# Substitutions in a minibinder against a YhcH/YjgK/YiaL family protein

The target, a YhcH/YjgK/YiaL family protein from the Bacteroidota/Chlorobiota group: MILDHLSRAEKYFAVHPGFKHAFEYLRRTDLRSLSDGRHDIEGDDLYIIIAEDHAGKERRKLETHRNYIDIQLAVDGSFPLEWHDVDSCRNVAAEYSAEKDVAFYNDPPLFTVHMVSDMFAVLFPEDAHAPQPPMTVTKKAIVKVAV

The starting binder, 69 residues long: KKNLSDEEIQEEFDFFAENYLGGIEISELTVAEFSSSFFHFYYEFAHLYDEDSQERLLALYEEQKKLAQ

The site combines target strands, which carry D53, E63, F104, K140 and K144, with target loops, notably H54 to K61 and E99 to V102. The binder presents two helices and their connecting loop. Structures and outcomes here all come from computation, with no affinity measured. Each variant is compared with the baseline, the best design so far, and substitutions are always in the binder.

## The two helices and the loop between them

Problem. Does E18→D make binding tighter, looser or the same?

Solution. About the same, by prediction. In helix 1, either acid makes a backbone hydrogen bond with target K61, which may explain why side-chain length matters little. Binder N19 and S37 gain hydrogen bonds to target K61 and R60, respectively, but the baseline stays.

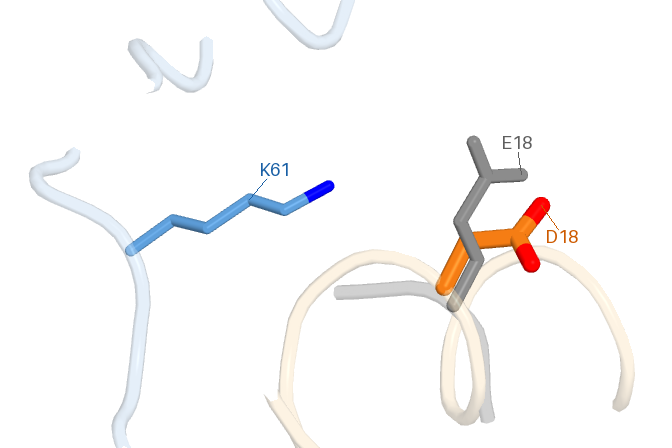
E18→D beside target K61, with the old side chain gray, the new one orange and target residues blue. Throughout, dashed lines are the polar contacts of just the one model drawn; a bond that most other predictions lack is treated as absent in the text.

Problem. Is the F45→K version a better binder than the baseline?

Solution. No, it is predicted to be far poorer and is dropped. F45, in helix 2, rests against target K100 and V102, whereas the lysine variant cannot be placed reliably. Losing a nonpolar ring and bringing a positive charge near target K100 could both be costly.

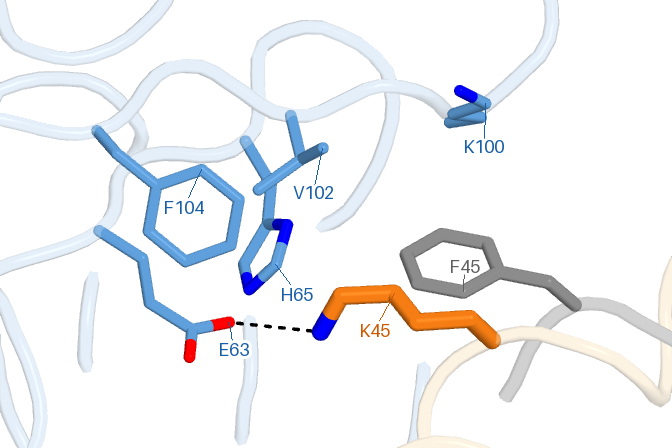
F45→K with target E63, H65, K100, V102 and F104.

Problem. What happens to binding with H47→Q?

Solution. It is predicted to stay put. This helix 2 histidine only grazes target R38 and Y47. Glutamine's flexible amide hydrogen-bonds to both and lies against the arginine, yet the added contacts bring no clear advantage, so H47 stays.

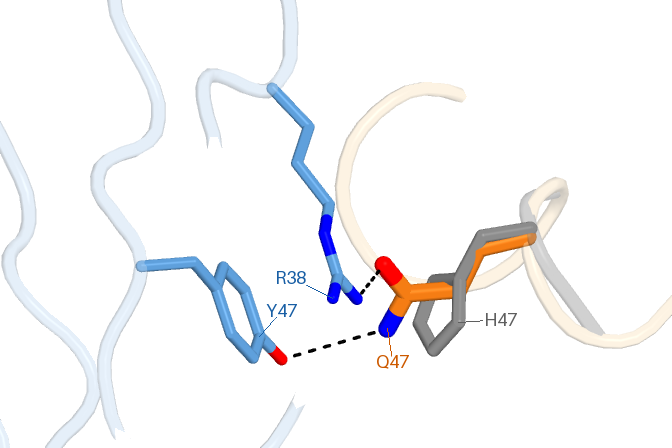
H47→Q with target R38 and Y47.

Problem. How should F15→Y + N19→Q rank against the baseline?

Solution. Level with it in predicted binding. Both helix 1 substitutions preserve their contacts: tyrosine lies on target K100 and F104, while glutamine hydrogen-bonds to target K61 and touches F104. Similar chemistry apparently does the same job, and neither is kept.

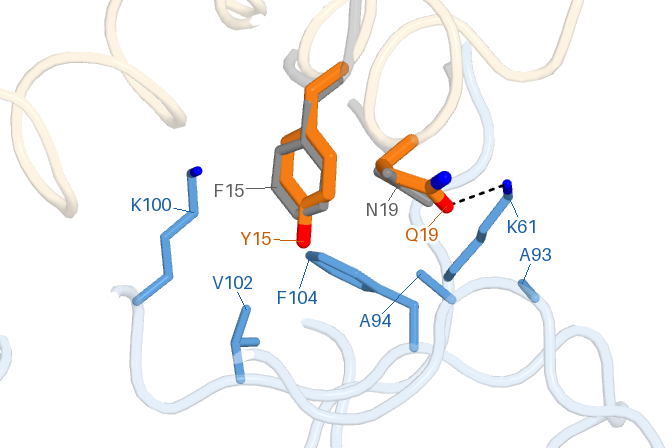
F15→Y + N19→Q with target K61, K100, V102 and F104.

Problem. Could G22→Q boost affinity for the target?

Solution. No, predicted binding stays level, and glycine remains. G22, in the connecting loop, hardly reaches target R59. Glutamine hydrogen-bonds to that residue's backbone and leans on target K61. However, binder I24, A32 and E33 lose packing along the target's H54 to K57 stretch, possibly cancelling the gain.

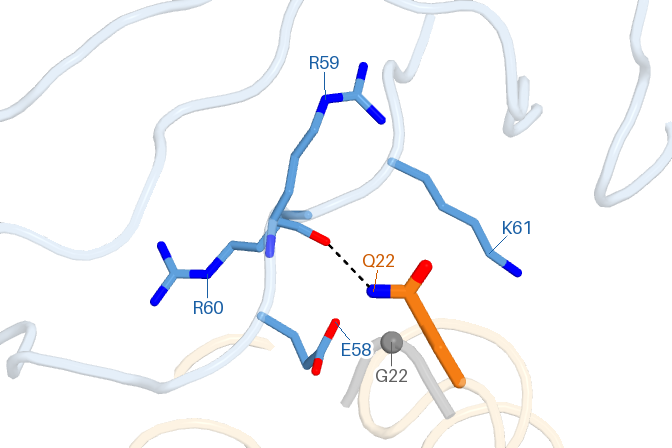
G22→Q with target E58, R59, R60 and K61.

Problem. What is the verdict on A32→H + F45→Y: tighter, looser or the same?

Solution. Looser, by prediction, so the pair is discarded. In helix 2, A32 sits against target H54, which the bulkier histidine only brushes. Tyrosine retains the packing on target K100 and V102, and binder E33 gains a salt bridge to target K57. Poorer fit at 32 or the added hydroxyl at 45 could be responsible.

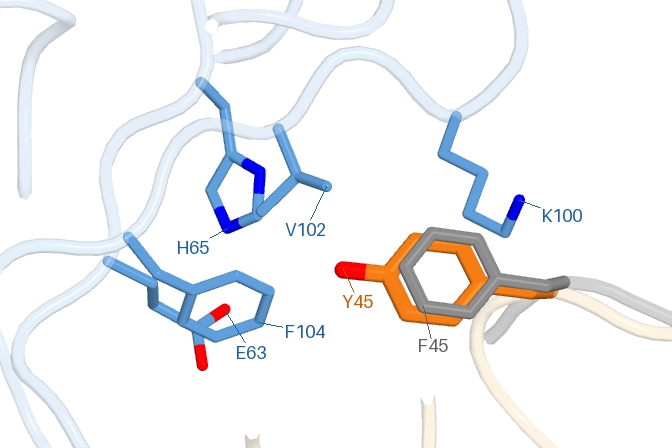
F45→Y with target E63, H65, K100, V102 and F104.

## Charged and flanking positions

Problem. Does E12→R + E44→Q make a better binder than the baseline?

Solution. No, a far poorer one is predicted, with no dependable bound arrangement. E12 in helix 1 forms a salt bridge with target K100, and E44 in helix 2 forms one with target K144, despite lying near the acidic target E63. Reversing one charge and neutralizing the other plausibly removes useful attraction, though their shares are unknown. Both glutamates stay.

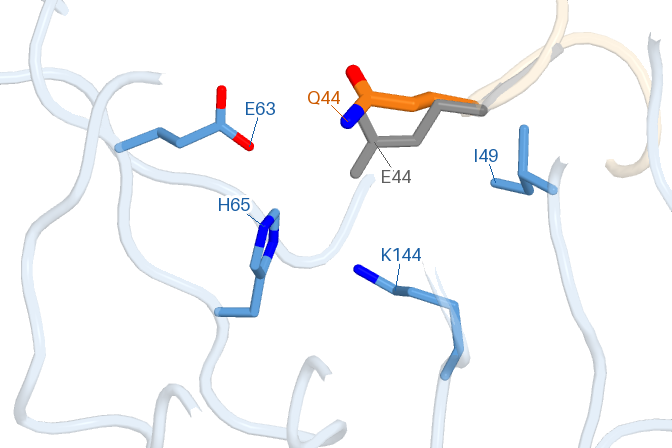
E44→Q, laid onto the baseline's pose, with target I49, E63, H65 and K144.

Problem. What becomes of binding in the K2→M + Y49→P variant?

Solution. It is predicted to fall sharply, and the baseline stands. K2, near the N terminus, pairs with target E99, while Y49, just past helix 2, skims target E99 and K100. Neither replacement holds a contact. Binder Y20 gains contacts with target R60, but the binder's N19 hydrogen bond and E44 salt bridge disappear. The lost charge or proline's backbone constraint may shift the binder.

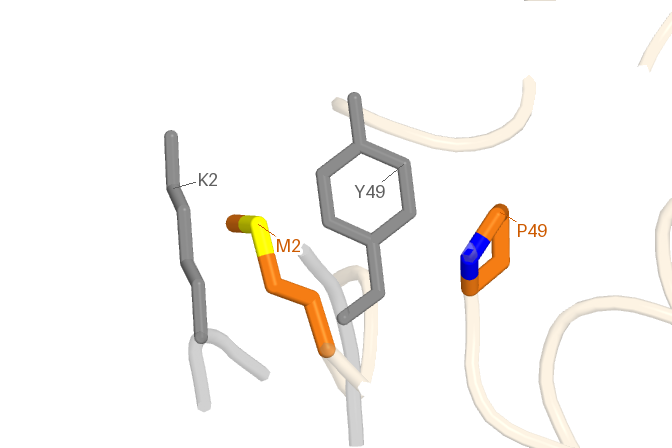
K2→M + Y49→P, with the old binder laid onto the new pose and no target residue near enough to draw.

Problem. Where does S37→G + L48→I rank relative to the baseline?

Solution. Level in predicted binding, so it is not adopted. In helix 2, glycine gives up serine's hydrogen bond to target E58, and isoleucine keeps leucine's contact with target E99 but loses K100. These contacts may be dispensable, or offset by gains such as a hydrogen bond from binder Y49 to target E99.

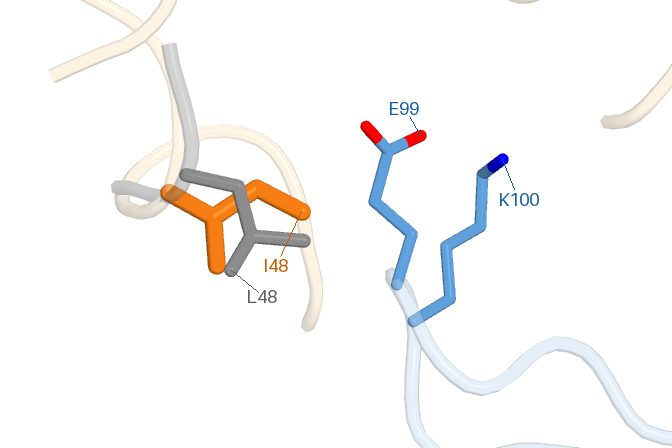
L48→I with target E99 and K100.

Problem. Might L21→M raise affinity?

Solution. No, affinity is expected to hold level, and leucine stays. At the end of helix 1, either side chain makes only glancing contact with target E58, so exchanging nonpolar groups probably changes little.

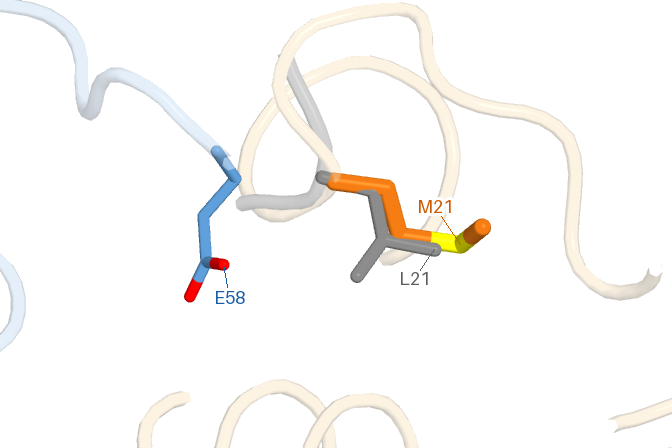
L21→M with target E58.

Problem. Is binding tighter, looser or the same with E28→R + S37→I?

Solution. About the same, as modelled, and neither is kept. In the connecting loop, arginine loses E28's backbone hydrogen bond with target K57. Isoleucine cannot reproduce serine's bond to target E58 and just brushes target R60. Binder N19 and H40 also lose hydrogen bonds. The contacts do not explain why these losses are tolerated.

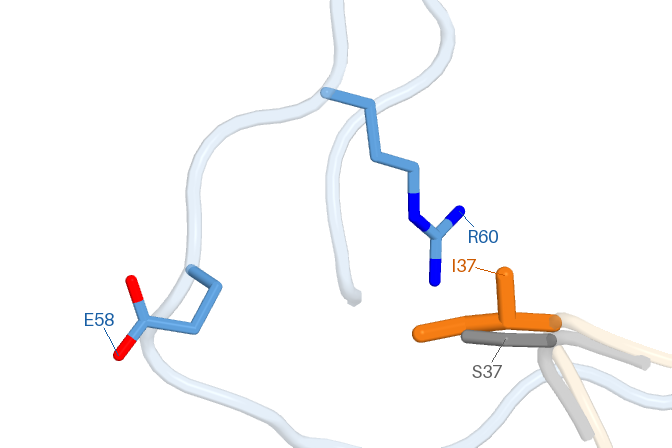
S37→I with target E58 and R60.

Problem. Is the N19→G + F45→N version the better binder?

Solution. No, it is predicted to be far poorer, has no trustworthy placement and is dropped. N19 hydrogen-bonds to target K61 and touches F104, while F45 covers target K100 and V102. Glycine removes a side chain and may loosen helix 1, and asparagine replaces a ring with a small polar group. The result echoes F45→K, but either substitution could contribute.

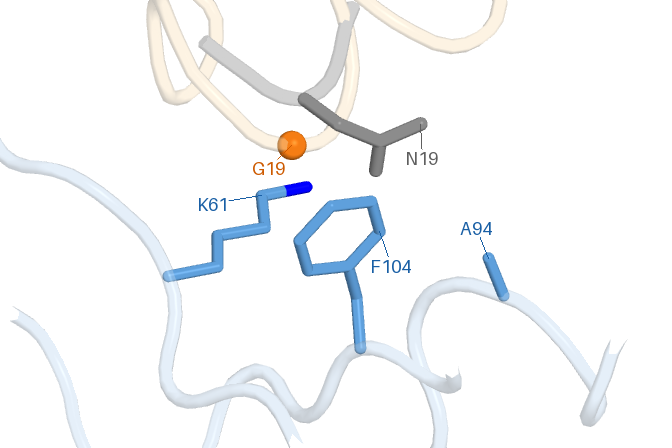
N19→G with target K61, A94 and F104.

## The face of helix 2

Problem. What does E44→D do to binding?

Solution. Predicted binding stays put, and E44 remains. The shorter aspartate loses the salt bridge to target K144 while still lying near target E63. That bridge therefore seems dispensable, and its loss alone is unlikely to explain the result for E12→R + E44→Q.

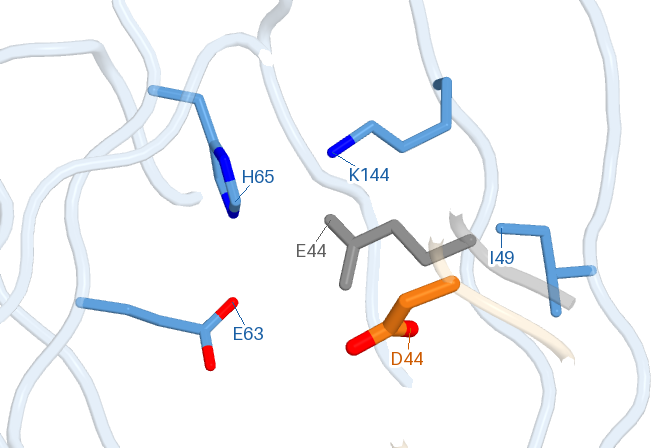
E44→D with target I49, E63, H65 and K144.

Problem. How should H40→N be ranked against the baseline?

Solution. Above it in predicted binding, so it becomes the baseline. H40, midway along helix 2, presses on target A51, D53 and K140 and hydrogen-bonds to that lysine. Asparagine keeps only the hydrogen bond. Meanwhile, binder N19 gains a backbone hydrogen bond with target K61, and binder Y20 and S37 engage target R60. The smaller polar group may let the binder settle more comfortably.

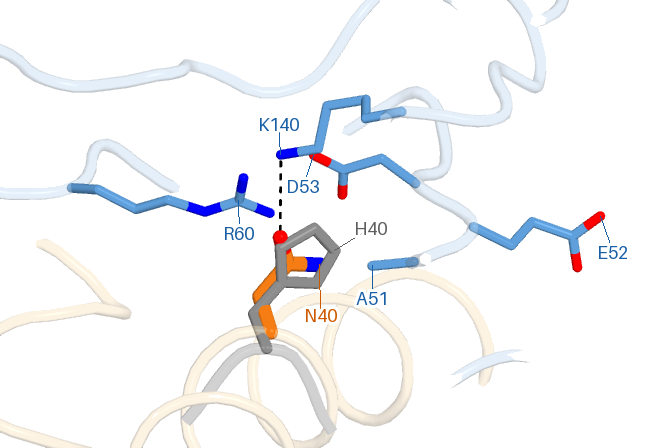
H40→N with target A51, E52, D53, R60 and K140.

Problem. Could A32→D strengthen binding?

Solution. Yes, a gain is predicted, and D32 joins N40 in the baseline. Aspartate only grazes target H54, where alanine packs, while binder N40 gains a hydrogen bond to the backbone of target E52. Since histidine also loosens the H54 contact, that change is an unlikely explanation. An acid near the start of helix 2 might stabilize the helix, but the contacts leave the cause open.

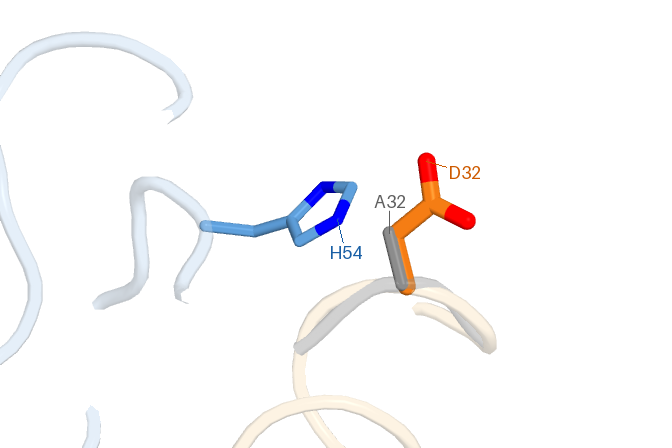
A32→D with target H54.

Problem. Tighter, looser or the same: what is the verdict on Y20→H + Y43→Q?

Solution. About the same, by prediction, so both tyrosines stay. In helix 1, histidine preserves Y20's packing on target R60 and F104. In helix 2, glutamine retains contact with target D36 and G37, reaches A51 and hydrogen-bonds to G37's backbone. Binder D32 engages target H54, but binder E44 loses target I49 and K144, perhaps balancing the gains.

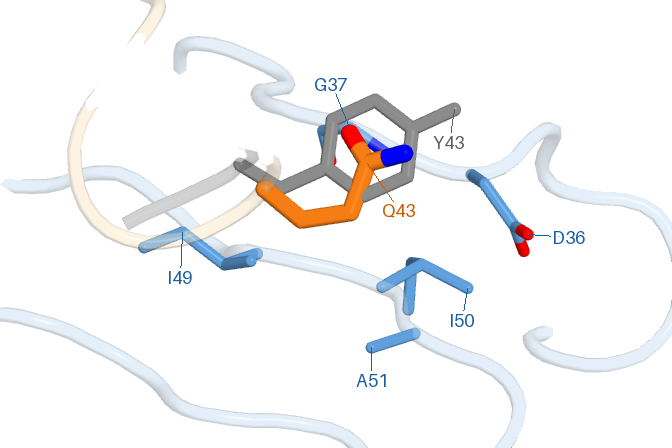
Y43→Q with target D36, G37, I49, I50 and A51.

## Packing against the target's loops

Problem. Does F15→M + F45→W give a better binder than the baseline?

Solution. Yes, it is predicted to be better, and both are carried forward. Methionine keeps F15's contacts with target K100 and F104 but gives up A94 and V102. Tryptophan still covers target K100 and V102 and hydrogen-bonds to K100's backbone, which phenylalanine's ring cannot do. Binder Y20 also gains a hydrogen bond to target E63. Flexible methionine may accommodate the larger ring, but neither substitution can be credited alone.

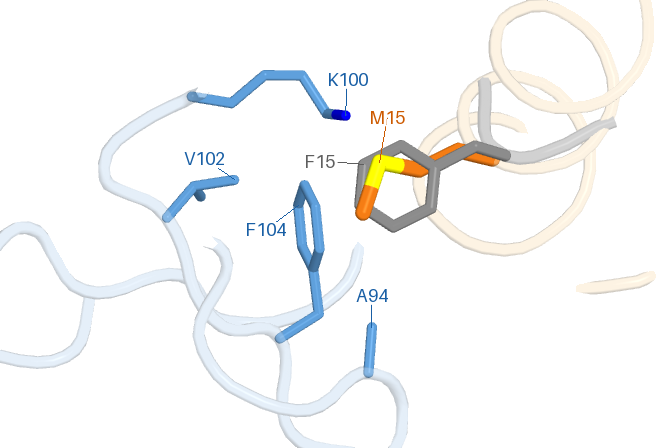
F15→M with target A94, K100, V102 and F104.

Problem. What happens to binding with L29→A?

Solution. It is predicted to drop steeply, so leucine stays. In the connecting loop, L29 lies against target K57, while alanine holds no lasting contact. Binder G22 and E28 lose backbone hydrogen bonds with target R59 and K57, respectively, and binder Y20 loses its bond to target E63. Binder E33 gains contacts with target K57 and E58, apparently without compensating. Leucine's bulk may hold the loop in position.

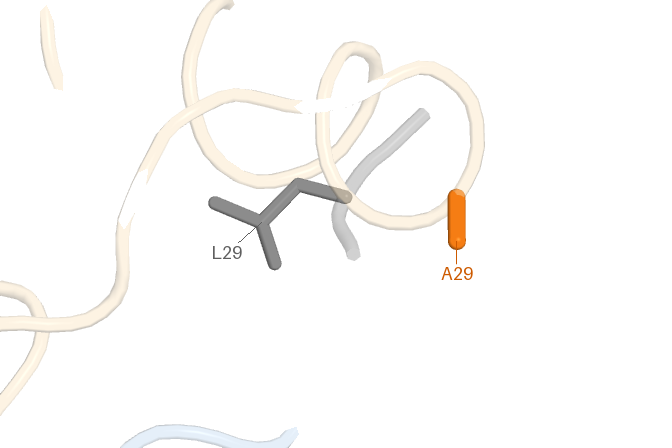
L29→A, with the old binder laid onto the new pose and no target residue near enough to draw.

## What this target wants from a binder

The best design carries F15→M + A32→D + H40→N + F45→W: KKNLSDEEIQEEFDMFAENYLGGIEISELTVDEFSSSFFNFYYEWAHLYDEDSQERLLALYEEQKKLAQ

Its interface is modelled with confidence, and its predicted binding is far better than the starting binder's.

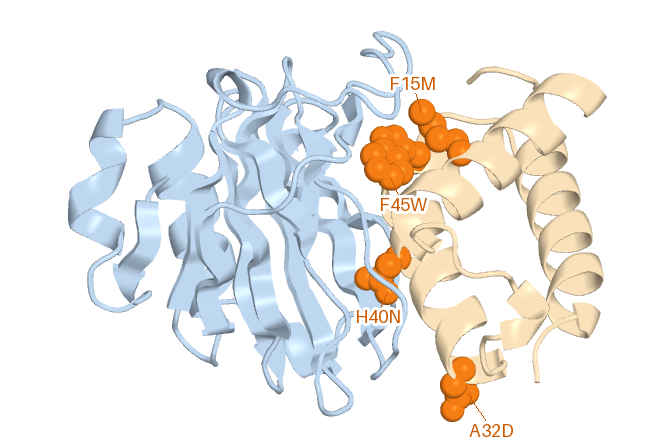
The final complex, with the target pale blue, the binder pale orange and side chains that differ from the start as orange spheres.

The predictions favor a large, mostly nonpolar ring at binder position 45, against target K100 and V102, with tryptophan alongside M15 the best combination tried. They favor leucine at 29 against target K57, a compact amide at 40 to hydrogen-bond with target K140 and the E52 backbone, and aspartate at 32. Binder N19 and Y20 supply polar contacts and packing around target R60, K61 and F104. Binder K2 and E12 complement target E99 and K100 and seem worth keeping, though neither is tested alone.

The modelled interface tolerates the substitutions tried at binder positions 18, 21, 22, 28, 37, 43, 47 and 48, and either acid at 44. The predictions argue against lysine at 45 and alanine at 29, and against the pairs A32→H + F45→Y, E12→R + E44→Q, K2→M + Y49→P and N19→G + F45→N. Above all, they favor preserving the packing against the target's loops, since an extra hydrogen bond alone does not reliably improve predicted binding.